The target was a cysteine-rich CPCC domain-containing protein from Oscillospiraceae: MKMKCACCGQGTVAEEYDICPVCGWEKDNVQEKFIGFAGGANRLCLAEAREMFRETGYSDERSESEK

The starting binder was an antibody Fv: VH: QVQLPESGPRLVKPSETLSLTCSVSGESISSRGAYWTWIRQHPGKGLEWIGNIRDSGRTYYSPSLKTRLTISIDTSKNQFYLRLNSATAADTAVYYCARGGGLRTRYEPDLGGMGVWGQGTTVTVSS VL: DIVMTQSPLSLPVTPGEPASISCRSSQSHLDDDEEPALDWYLQKPGQSPQLLIYLVSIRASGVPDRFSGSGSGTYFTLKISRVEAEDVGVYYCMQIGPYYNTFGQGTKVEIK

In silico complex, binder last:
Amino acid sequence: MKMKCACCGQGTVAEEYDICPVCGWEKDNVQEKFIGFAGGANRLCLAEAREMFRETGYSDERSESEK
Amino acid sequence: QVQLPESGPRLVKPSETLSLTCSVSGESISSRGAYWTWIRQHPGKGLEWIGNIRDSGRTYYSPSLKTRLTISIDTSKNQFYLRLNSATAADTAVYYCARGGGLRTRYEPDLGGMGVWGQGTTVTVSS
Amino acid sequence: DIVMTQSPLSLPVTPGEPASISCRSSQSHLDDDEEPALDWYLQKPGQSPQLLIYLVSIRASGVPDRFSGSGSGTYFTLKISRVEAEDVGVYYCMQIGPYYNTFGQGTKVEIK
Repeated sequence: MKMKCACCGQGTVAEEYDICPVCGWEKDNVQEKFIGFAGGANRLCLAEAREMFRETGYSDERSESEK
Repeated sequence: QVQLPESGPRLVKPSETLSLTCSVSGESISSRGAYWTWIRQHPGKGLEWIGNIRDSGRTYYSPSLKTRLTISIDTSKNQFYLRLNSATAADTAVYYCARGGGLRTRYEPDLGGMGVWGQGTTVTVSS
Repeated sequence: DIVMTQSPLSLPVTPGEPASISCRSSQSHLDDDEEPALDWYLQKPGQSPQLLIYLVSIRASGVPDRFSGSGSGTYFTLKISRVEAEDVGVYYCMQIGPYYNTFGQGTKVEIK
């Protein structure tokens, strides 16, 4: 079943470990329930990734060359 | 089997920097998703979380210690470090390092907390 | 800053009886559908701490099934269904936040 990305609310993902095409967040049911937990599929916890998305448009840091 | 011996001076003078090393064996300190943690326990008291560092170098610090605290990693030595500036008697404690987290994979998801702990090292801050 | 408060601070038990330890968070800044992550640790006399429960309710490898964790929001519980002599020690909860973690003050479990 398709649903909106938990990080950005814009992209569409369907299954756990799908990567959001908009912000790059990898769907992780544990990190999406426990938003302060950084031990899952993504380097940042969901709370941090949401802040990163608001600032940069991506769920995690980008290299300097990608600006 | 992962082991995490702590090392460093057992006596630190007030105002000096408290410096400890955690040597990681049985696993690369660069393991994806792992976080390397410092915890301390004051005499007769409970556990206090100090901070951790991820394989990426990203650090997370206790608010009460943040202004004096640096946690760093040396991947070539497979070690991570604690530096606590301007030591006082209140920093006297047993210091532990611990390994938590881990990268989830479709084969072996590892979402646990701090599953491996060092034996602890006592640091006394006294003149 | 988040403070974790455990109750009771001292828990004398009789072997074979159940035991329960609570852990309460001072604040919750989470949205309605979000939960704080929380671990439980045991420090047996003379030993380093060991992980019992992570993510509120998941037992760590090798932990007996007499230990269970539950809770949500600001209130969490560790239960031991039948206390054994080897269960003595100090139990700590730890909240996992997005920016820092916090231990509770500990609950000392000892045999009456």

The site centred on a target loop that displayed hydrophobic F34, I35 and F37 and continued through small residues from A38 to A41. E16, Y17, D28 and V30 formed one flank, and R43, L44 and a helix carrying E48, R50 and E51 formed another. Binder residues are prefixed VH or VL, and unprefixed residues belong to the target. Numbering is sequential along each chain, with no antibody scheme applied.

At the start, the VL loops covered the hydrophobic patch and reached the helix, VH CDR-H2 engaged R43 and E48, and VH R104 paired with acidic E16 and D28. All structures and binding effects here were computed, not measured, and may be mistaken.

Round 1 tried VH R32S in CDR-H1, where the arginine had no steady contact with the target. Predicted binding was weaker, and the starting design remained the running best. The variant could not be placed reliably on the target, so no contacts explained the loss.

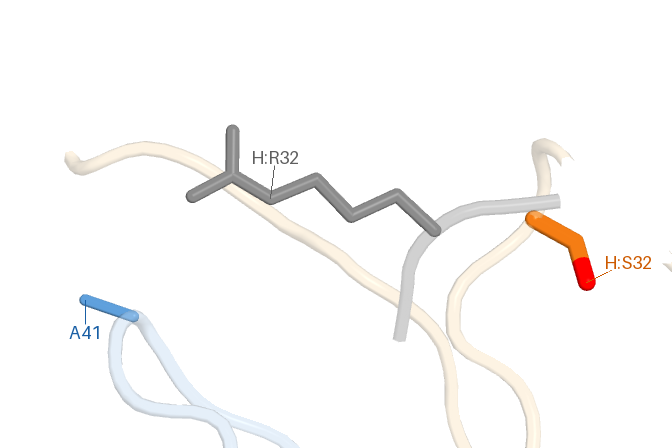
VH R32S overlaid on the earlier design's pose near A41, with the old side chain in gray, the new one in orange and the target in blue. Throughout, dashed lines are the polar contacts of just the one model drawn; the text goes by what most predictions agree on, which may be fewer bonds.

Round 2 made VL P36F in CDR-L1, replacing a proline that only grazed F34. The mutation was expected to enhance affinity greatly and was carried forward. The phenylalanine lay against I35 and G36, while VL E35 gained a backbone hydrogen bond with I35 and VH Y35 bonded to the backbone of A38. The ring probably covered exposed hydrophobic surface, and removing proline may have freed the loop to pair with the target's backbone.

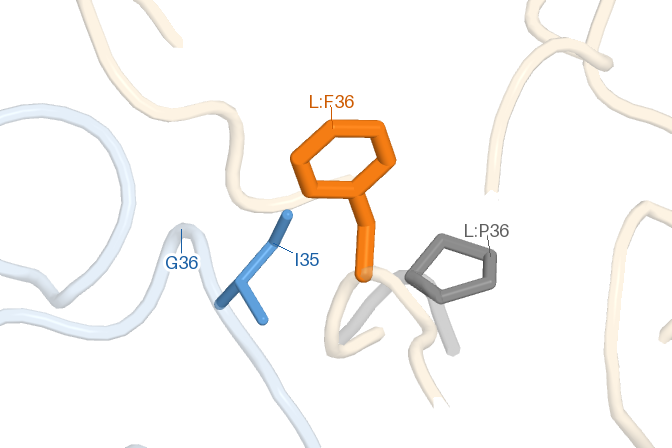
VL P36F beside target I35 and G36.

Round 3 introduced VH G100V at a CDR-H3 glycine with no lasting target contact. It was predicted to be damaging and was dropped. Valine made no contact either, and both the VH Y35 bond to A38 and the packing of VH R58 on L44 disappeared. A branched side chain may have disturbed a loop shape that glycine allowed.

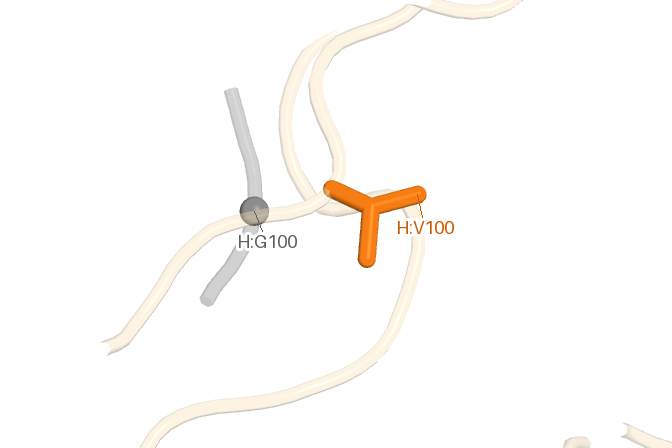
VH G100V, with no target residue close enough to draw.

Round 4 combined VH R58G/R104G/P109N/L111F. VH R58 had formed a salt bridge with E48 and rested on L44, close to the like charge of R43. VH R104 had paired with E16 and D28 and contacted Y17, V30, G39 and G40. VH L111 had brushed F37, and VH P109 had no steady partner. The set was expected to reduce affinity and was not kept. None of the new residues held a contact, and VH R106 left Y17 for a salt bridge with E26. Losing both arginines was the likeliest cost, although neither loss was tested alone.

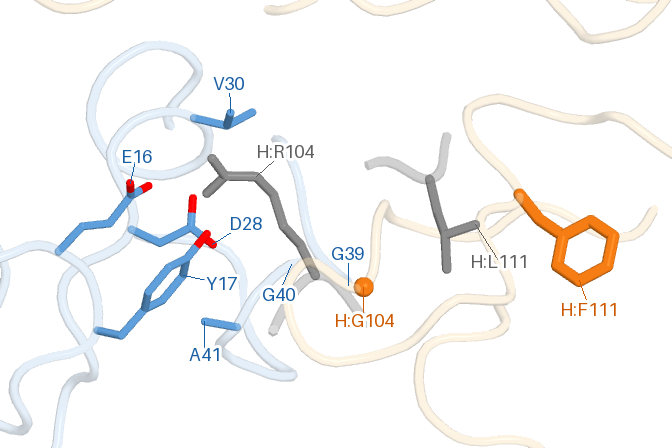
VH R104G/L111F with target E16, Y17, D28, V30 and G39 to A41.

Round 5 joined VH R58H/R104F/R106V to VL E35W. VH R58 and VH R104 had supplied those same salt bridges, and VH R106 had leaned on Y17. VL E35 had lain against K33 and F34, bonding through its backbone to K33 and I35. Predicted binding was far weaker than for the running best. No reliable pose emerged, but replacing charged residues with mostly hydrophobic ones plausibly suited the polar flanks poorly.

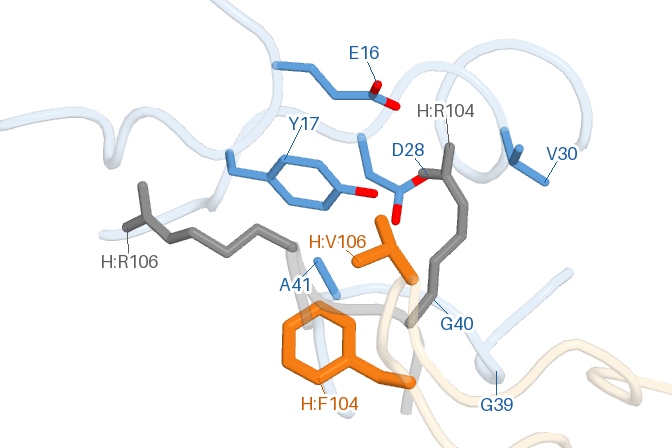
VH R104F/R106V overlaid on the earlier pose near target E16, Y17, D28 and V30.

Round 6 tested VH R54F/G102T/M114I with VL G97S. VH R54 had hydrogen-bonded to the backbone of R43, VH G102 had skimmed G39 and G40, VL G97 had just reached G36, and VH M114 had no steady contact. The combination was predicted to be advantageous and became the running best.

VH T102 now sat against G39, VH F54 lightly touched A38 and G39, and the other two positions kept their roles. VH L103 gained packing on V30 and VL P98 on C45, while VH Y35 lost A38 and VH R104 lost its E16 salt bridge. Closer fit around the glycine-rich stretch may have outweighed the lost polar contacts, but no single mutation could be credited.

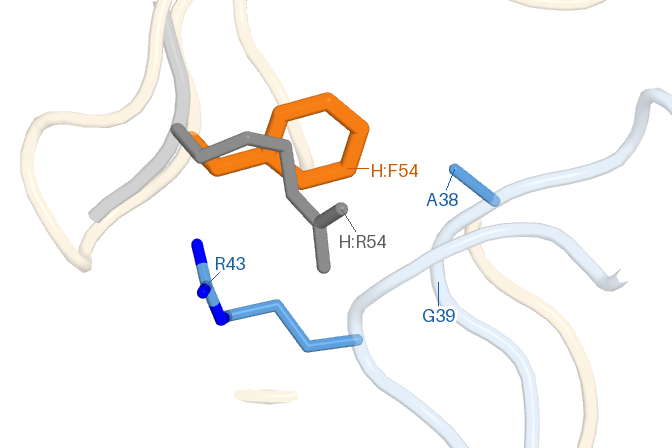
VH R54F with target A38, G39 and R43.

Round 7 paired VH R58T with VL F36M, changing the arginine that met L44 and E48 and the ring that covered I35. A large reduction in affinity was expected, so both were discarded. Threonine hydrogen-bonded to R43 but did not replace the E48 salt bridge. Methionine only grazed F34, and the VL E35 backbone bond to I35 was lost. Either loss could have outweighed any relief of charge repulsion near R43.

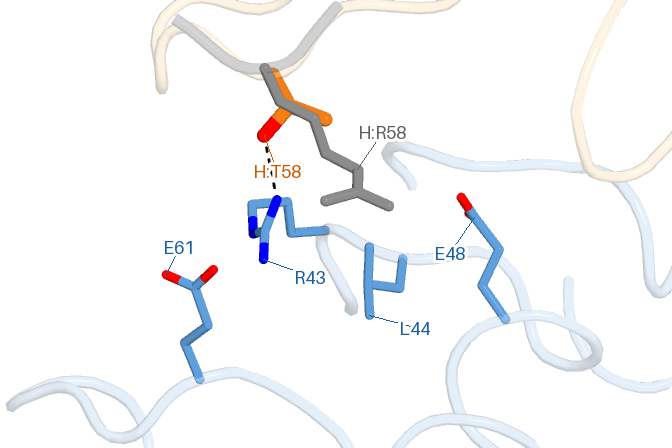
VH R58T among target R43, L44, E48 and E61.

Round 8 brought VH R106Y together with VL I96T/S97K/Y99I in CDR-L3. VH R106 had rested on Y17 and VL I96 on F37, VL S97 had brushed G36, and VL Y99 had lain against E48 while hydrogen-bonding to E51. The set was predicted to be severely damaging. It gave no dependable pose to interpret, although threonine would offer F37 less hydrophobic surface and isoleucine had no hydroxyl for E51.

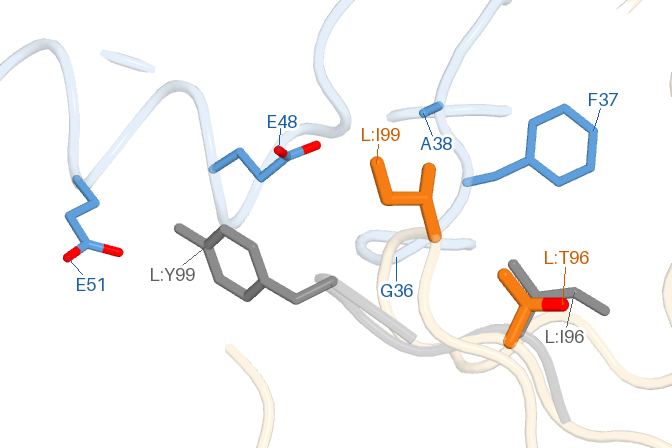
VL I96T/Y99I overlaid on the earlier pose, with target G36, F37, A38, E48 and E51.

Round 9 made VH R58S/Y60S/R104H and VL L30V. VH R58 and VH Y60 had both held E48, VL L30 had touched I35, and VH R104 by now only skimmed Y17, D28, G40 and A41. Predicted binding was much weaker, leaving the running best unchanged. VH S58 hydrogen-bonded to R43, but the other new residues made no steady contact, and VL P98 lost C45. The shorter side chains probably could not reach E48 and I35.

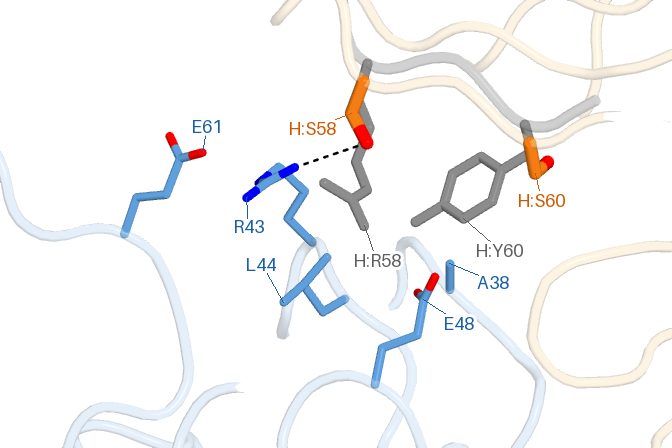
VH R58S/Y60S with target A38, R43, L44, E48 and E61.

Round 10 tried VL F36M/S97Y, where the phenylalanine had covered I35 and the serine had grazed G36. The pair was expected to reduce affinity sharply and was set aside. Methionine still lay on I35 and tyrosine still grazed G36, so the contacts did not explain the result.

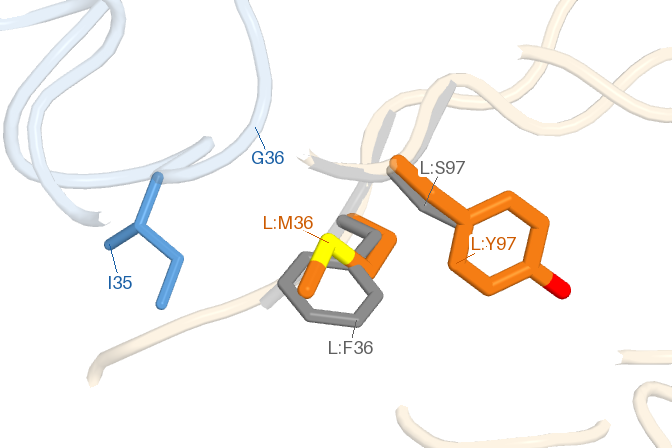
VL F36M/S97Y next to target I35 and G36.

Round 11 changed two peripheral residues through VH T105E and VL D33Y. The threonine had lightly touched Y17, and the aspartate had just reached E32 and K33. Together they were predicted to be highly damaging. No trustworthy pose was obtained, so repulsion between the new glutamate and the acidic flank around Y17 remained only a possibility.

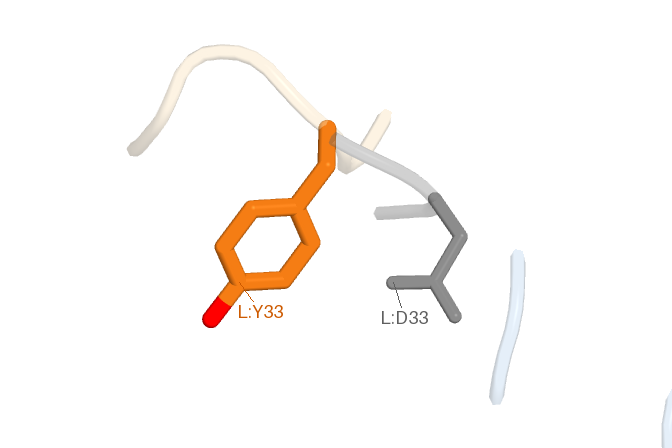
VL D33Y, with no target residue within drawing distance.

Round 12 combined VH G100I/T105S/R106E with VL A37L. VH G100 had no steady contact, VH T105 and VH R106 had bordered Y17, and VL A37 had fitted against F34. Predicted binding was far weaker, and the variant could not be positioned with confidence. Possible causes included crowding at F34, charge reversal near the acidic flank and, as in round 3, a branched residue replacing VH G100.

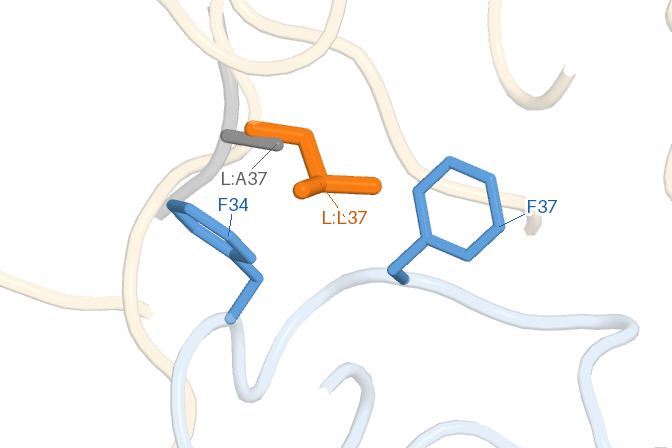
VL A37L overlaid on the earlier pose beside target F34 and F37.

Round 13 introduced VH F54V with VL L30S/D33Q/Y99E. VH F54 had brushed A38 and G39, and VL D33 had brushed E32 and K33. VL L30 had contacted I35, and VL Y99 had engaged E48 and E51. The mutations were expected to reduce affinity greatly. Glutamine kept its light contacts, but the other three positions lost theirs, and renewed VH R104 salt bridges to E16 and D28 did not compensate. Lost packing and a glutamate facing the helix's acidic residues were plausible reasons.

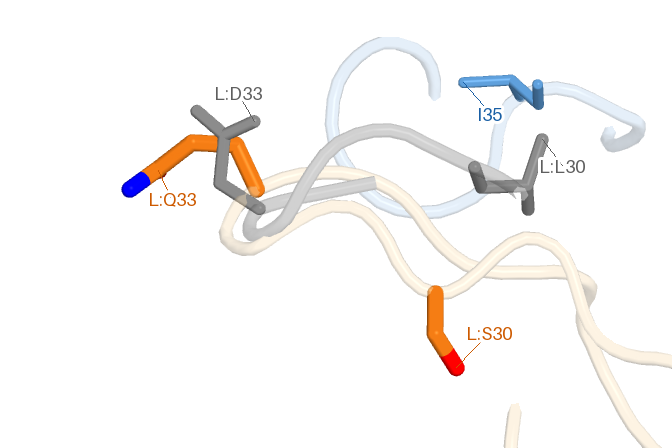
VL L30S/D33Q with target I35.

Round 14 tested VH T105W and VL F36I, replacing the threonine at the edge of Y17 and the phenylalanine on I35. This pair was predicted to be strongly damaging. Tryptophan found A41, but isoleucine only skimmed F34, and the VL E35 backbone bond to I35 again disappeared. Alongside the methionine variants, this suggested that hydrophobicity alone could not replace the ring of VL F36, although each replacement came with another mutation.

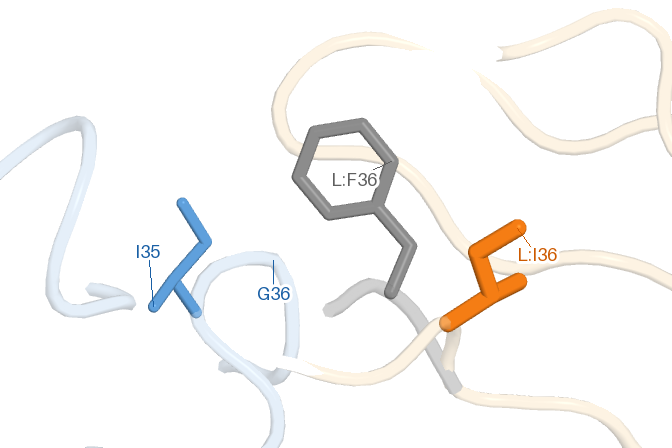
VL F36I near target I35 and G36.

Round 15 made VH S56L/R58Q/L103Y and VL L55Y. VH S56 had grazed R43, VH R58 had paired with E48, VH L103 had lain on V30 and F37, and VL L55 had spanned V30, F34 and F37. Predicted binding was much weaker than for the running best. VH L56 rested on R43, VH Q58 hydrogen-bonded to R43 and E48, and VL Y55 kept the same partners. VH Y103 retained V30 but traded F37 for a hydrogen bond to D28. The new bonds may not have repaid the lost salt bridge or the cost of burying polar groups.

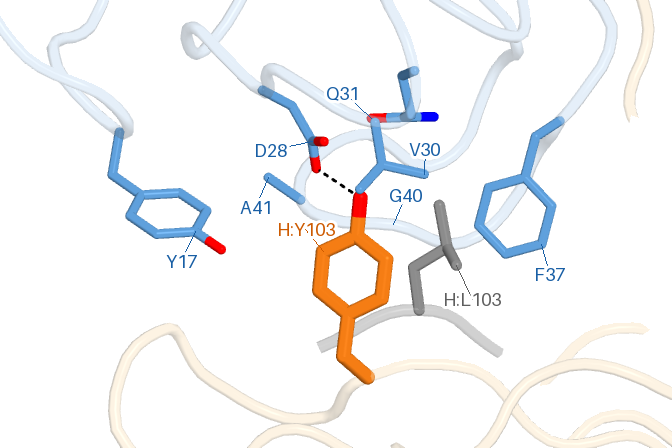
VH L103Y among target Y17, D28, V30, Q31 and F37.

Round 16 paired VH L111V in CDR-H3 with VL V56I in CDR-L2. The leucine had no steady target contact, and the valine had rested on F34. The pair was expected to enhance affinity and became the running best. VH V111 also made no steady contact, and VL I56 stayed on F34. The extra carbon may have improved that fit, but the unchanged contacts did not show which mutation mattered.

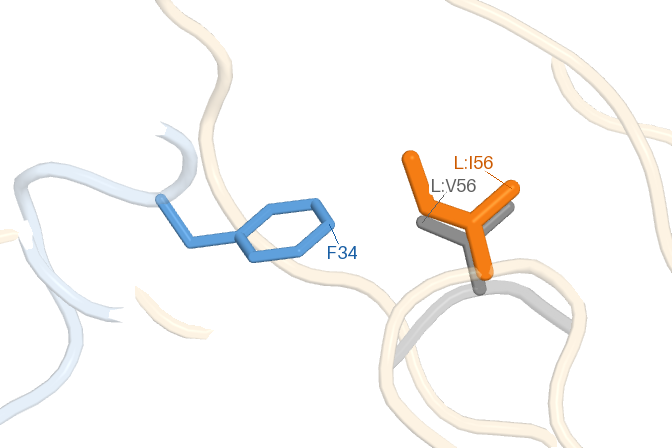
VL V56I beside target F34.

The best design overall carried VH R54F/G102T/L111V/M114I and VL P36F/V56I/G97S, and its predicted binding was far stronger than at the start: VH: QVQLPESGPRLVKPSETLSLTCSVSGESISSRGAYWTWIRQHPGKGLEWIGNIFDSGRTYYSPSLKTRLTISIDTSKNQFYLRLNSATAADTAVYYCARGGTLRTRYEPDVGGIGVWGQGTTVTVSS VL: DIVMTQSPLSLPVTPGEPASISCRSSQSHLDDDEEFALDWYLQKPGQSPQLLIYLISIRASGVPDRFSGSGSGTYFTLKISRVEAEDVGVYYCMQISPYYNTFGQGTKVEIK

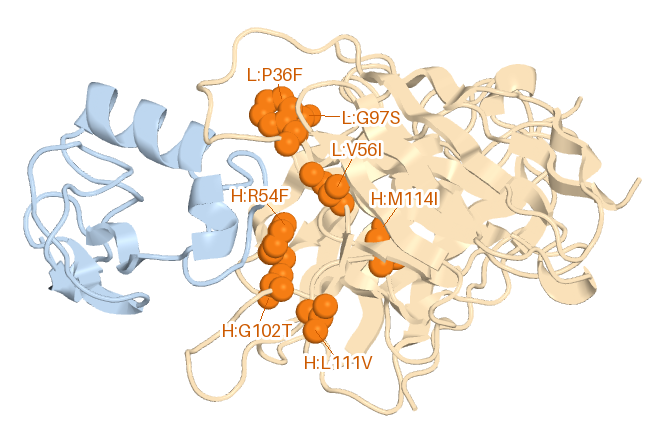
The whole final complex, with the target in pale blue, the binder in pale orange and side chains that differ from the start as orange spheres.

The predictions favored close hydrophobic cover of V30, F34, I35 and F37. The clearest evidence was for aromatic VL F36 on I35, the only gain traced to a single mutation, accompanied by backbone pairing from VL E35. Aliphatic VL L30, VL L55, VL I56, VL I96 and VH L103, with small VL A37, completed the cover, while VH F54 and VH T102 fitted against the A38 and G39 stretch. At the helix, the favored designs kept complementary polar side chains: VH R58 and VH Y60 for E48, VL E34 for R50, and VL Y99 for E51.

The predictions disfavored branched residues at VH G100 and serine at VH R32, although neither position had a steady target contact. Every set that replaced VH R58, VH R104, VH R106, VL F36 or VL Y99, or shortened VL L30, also fared worse, as did those that put glutamate near the target's acidic residues. Because those mutations came in combinations, they marked changes to treat with caution without establishing the cost of each.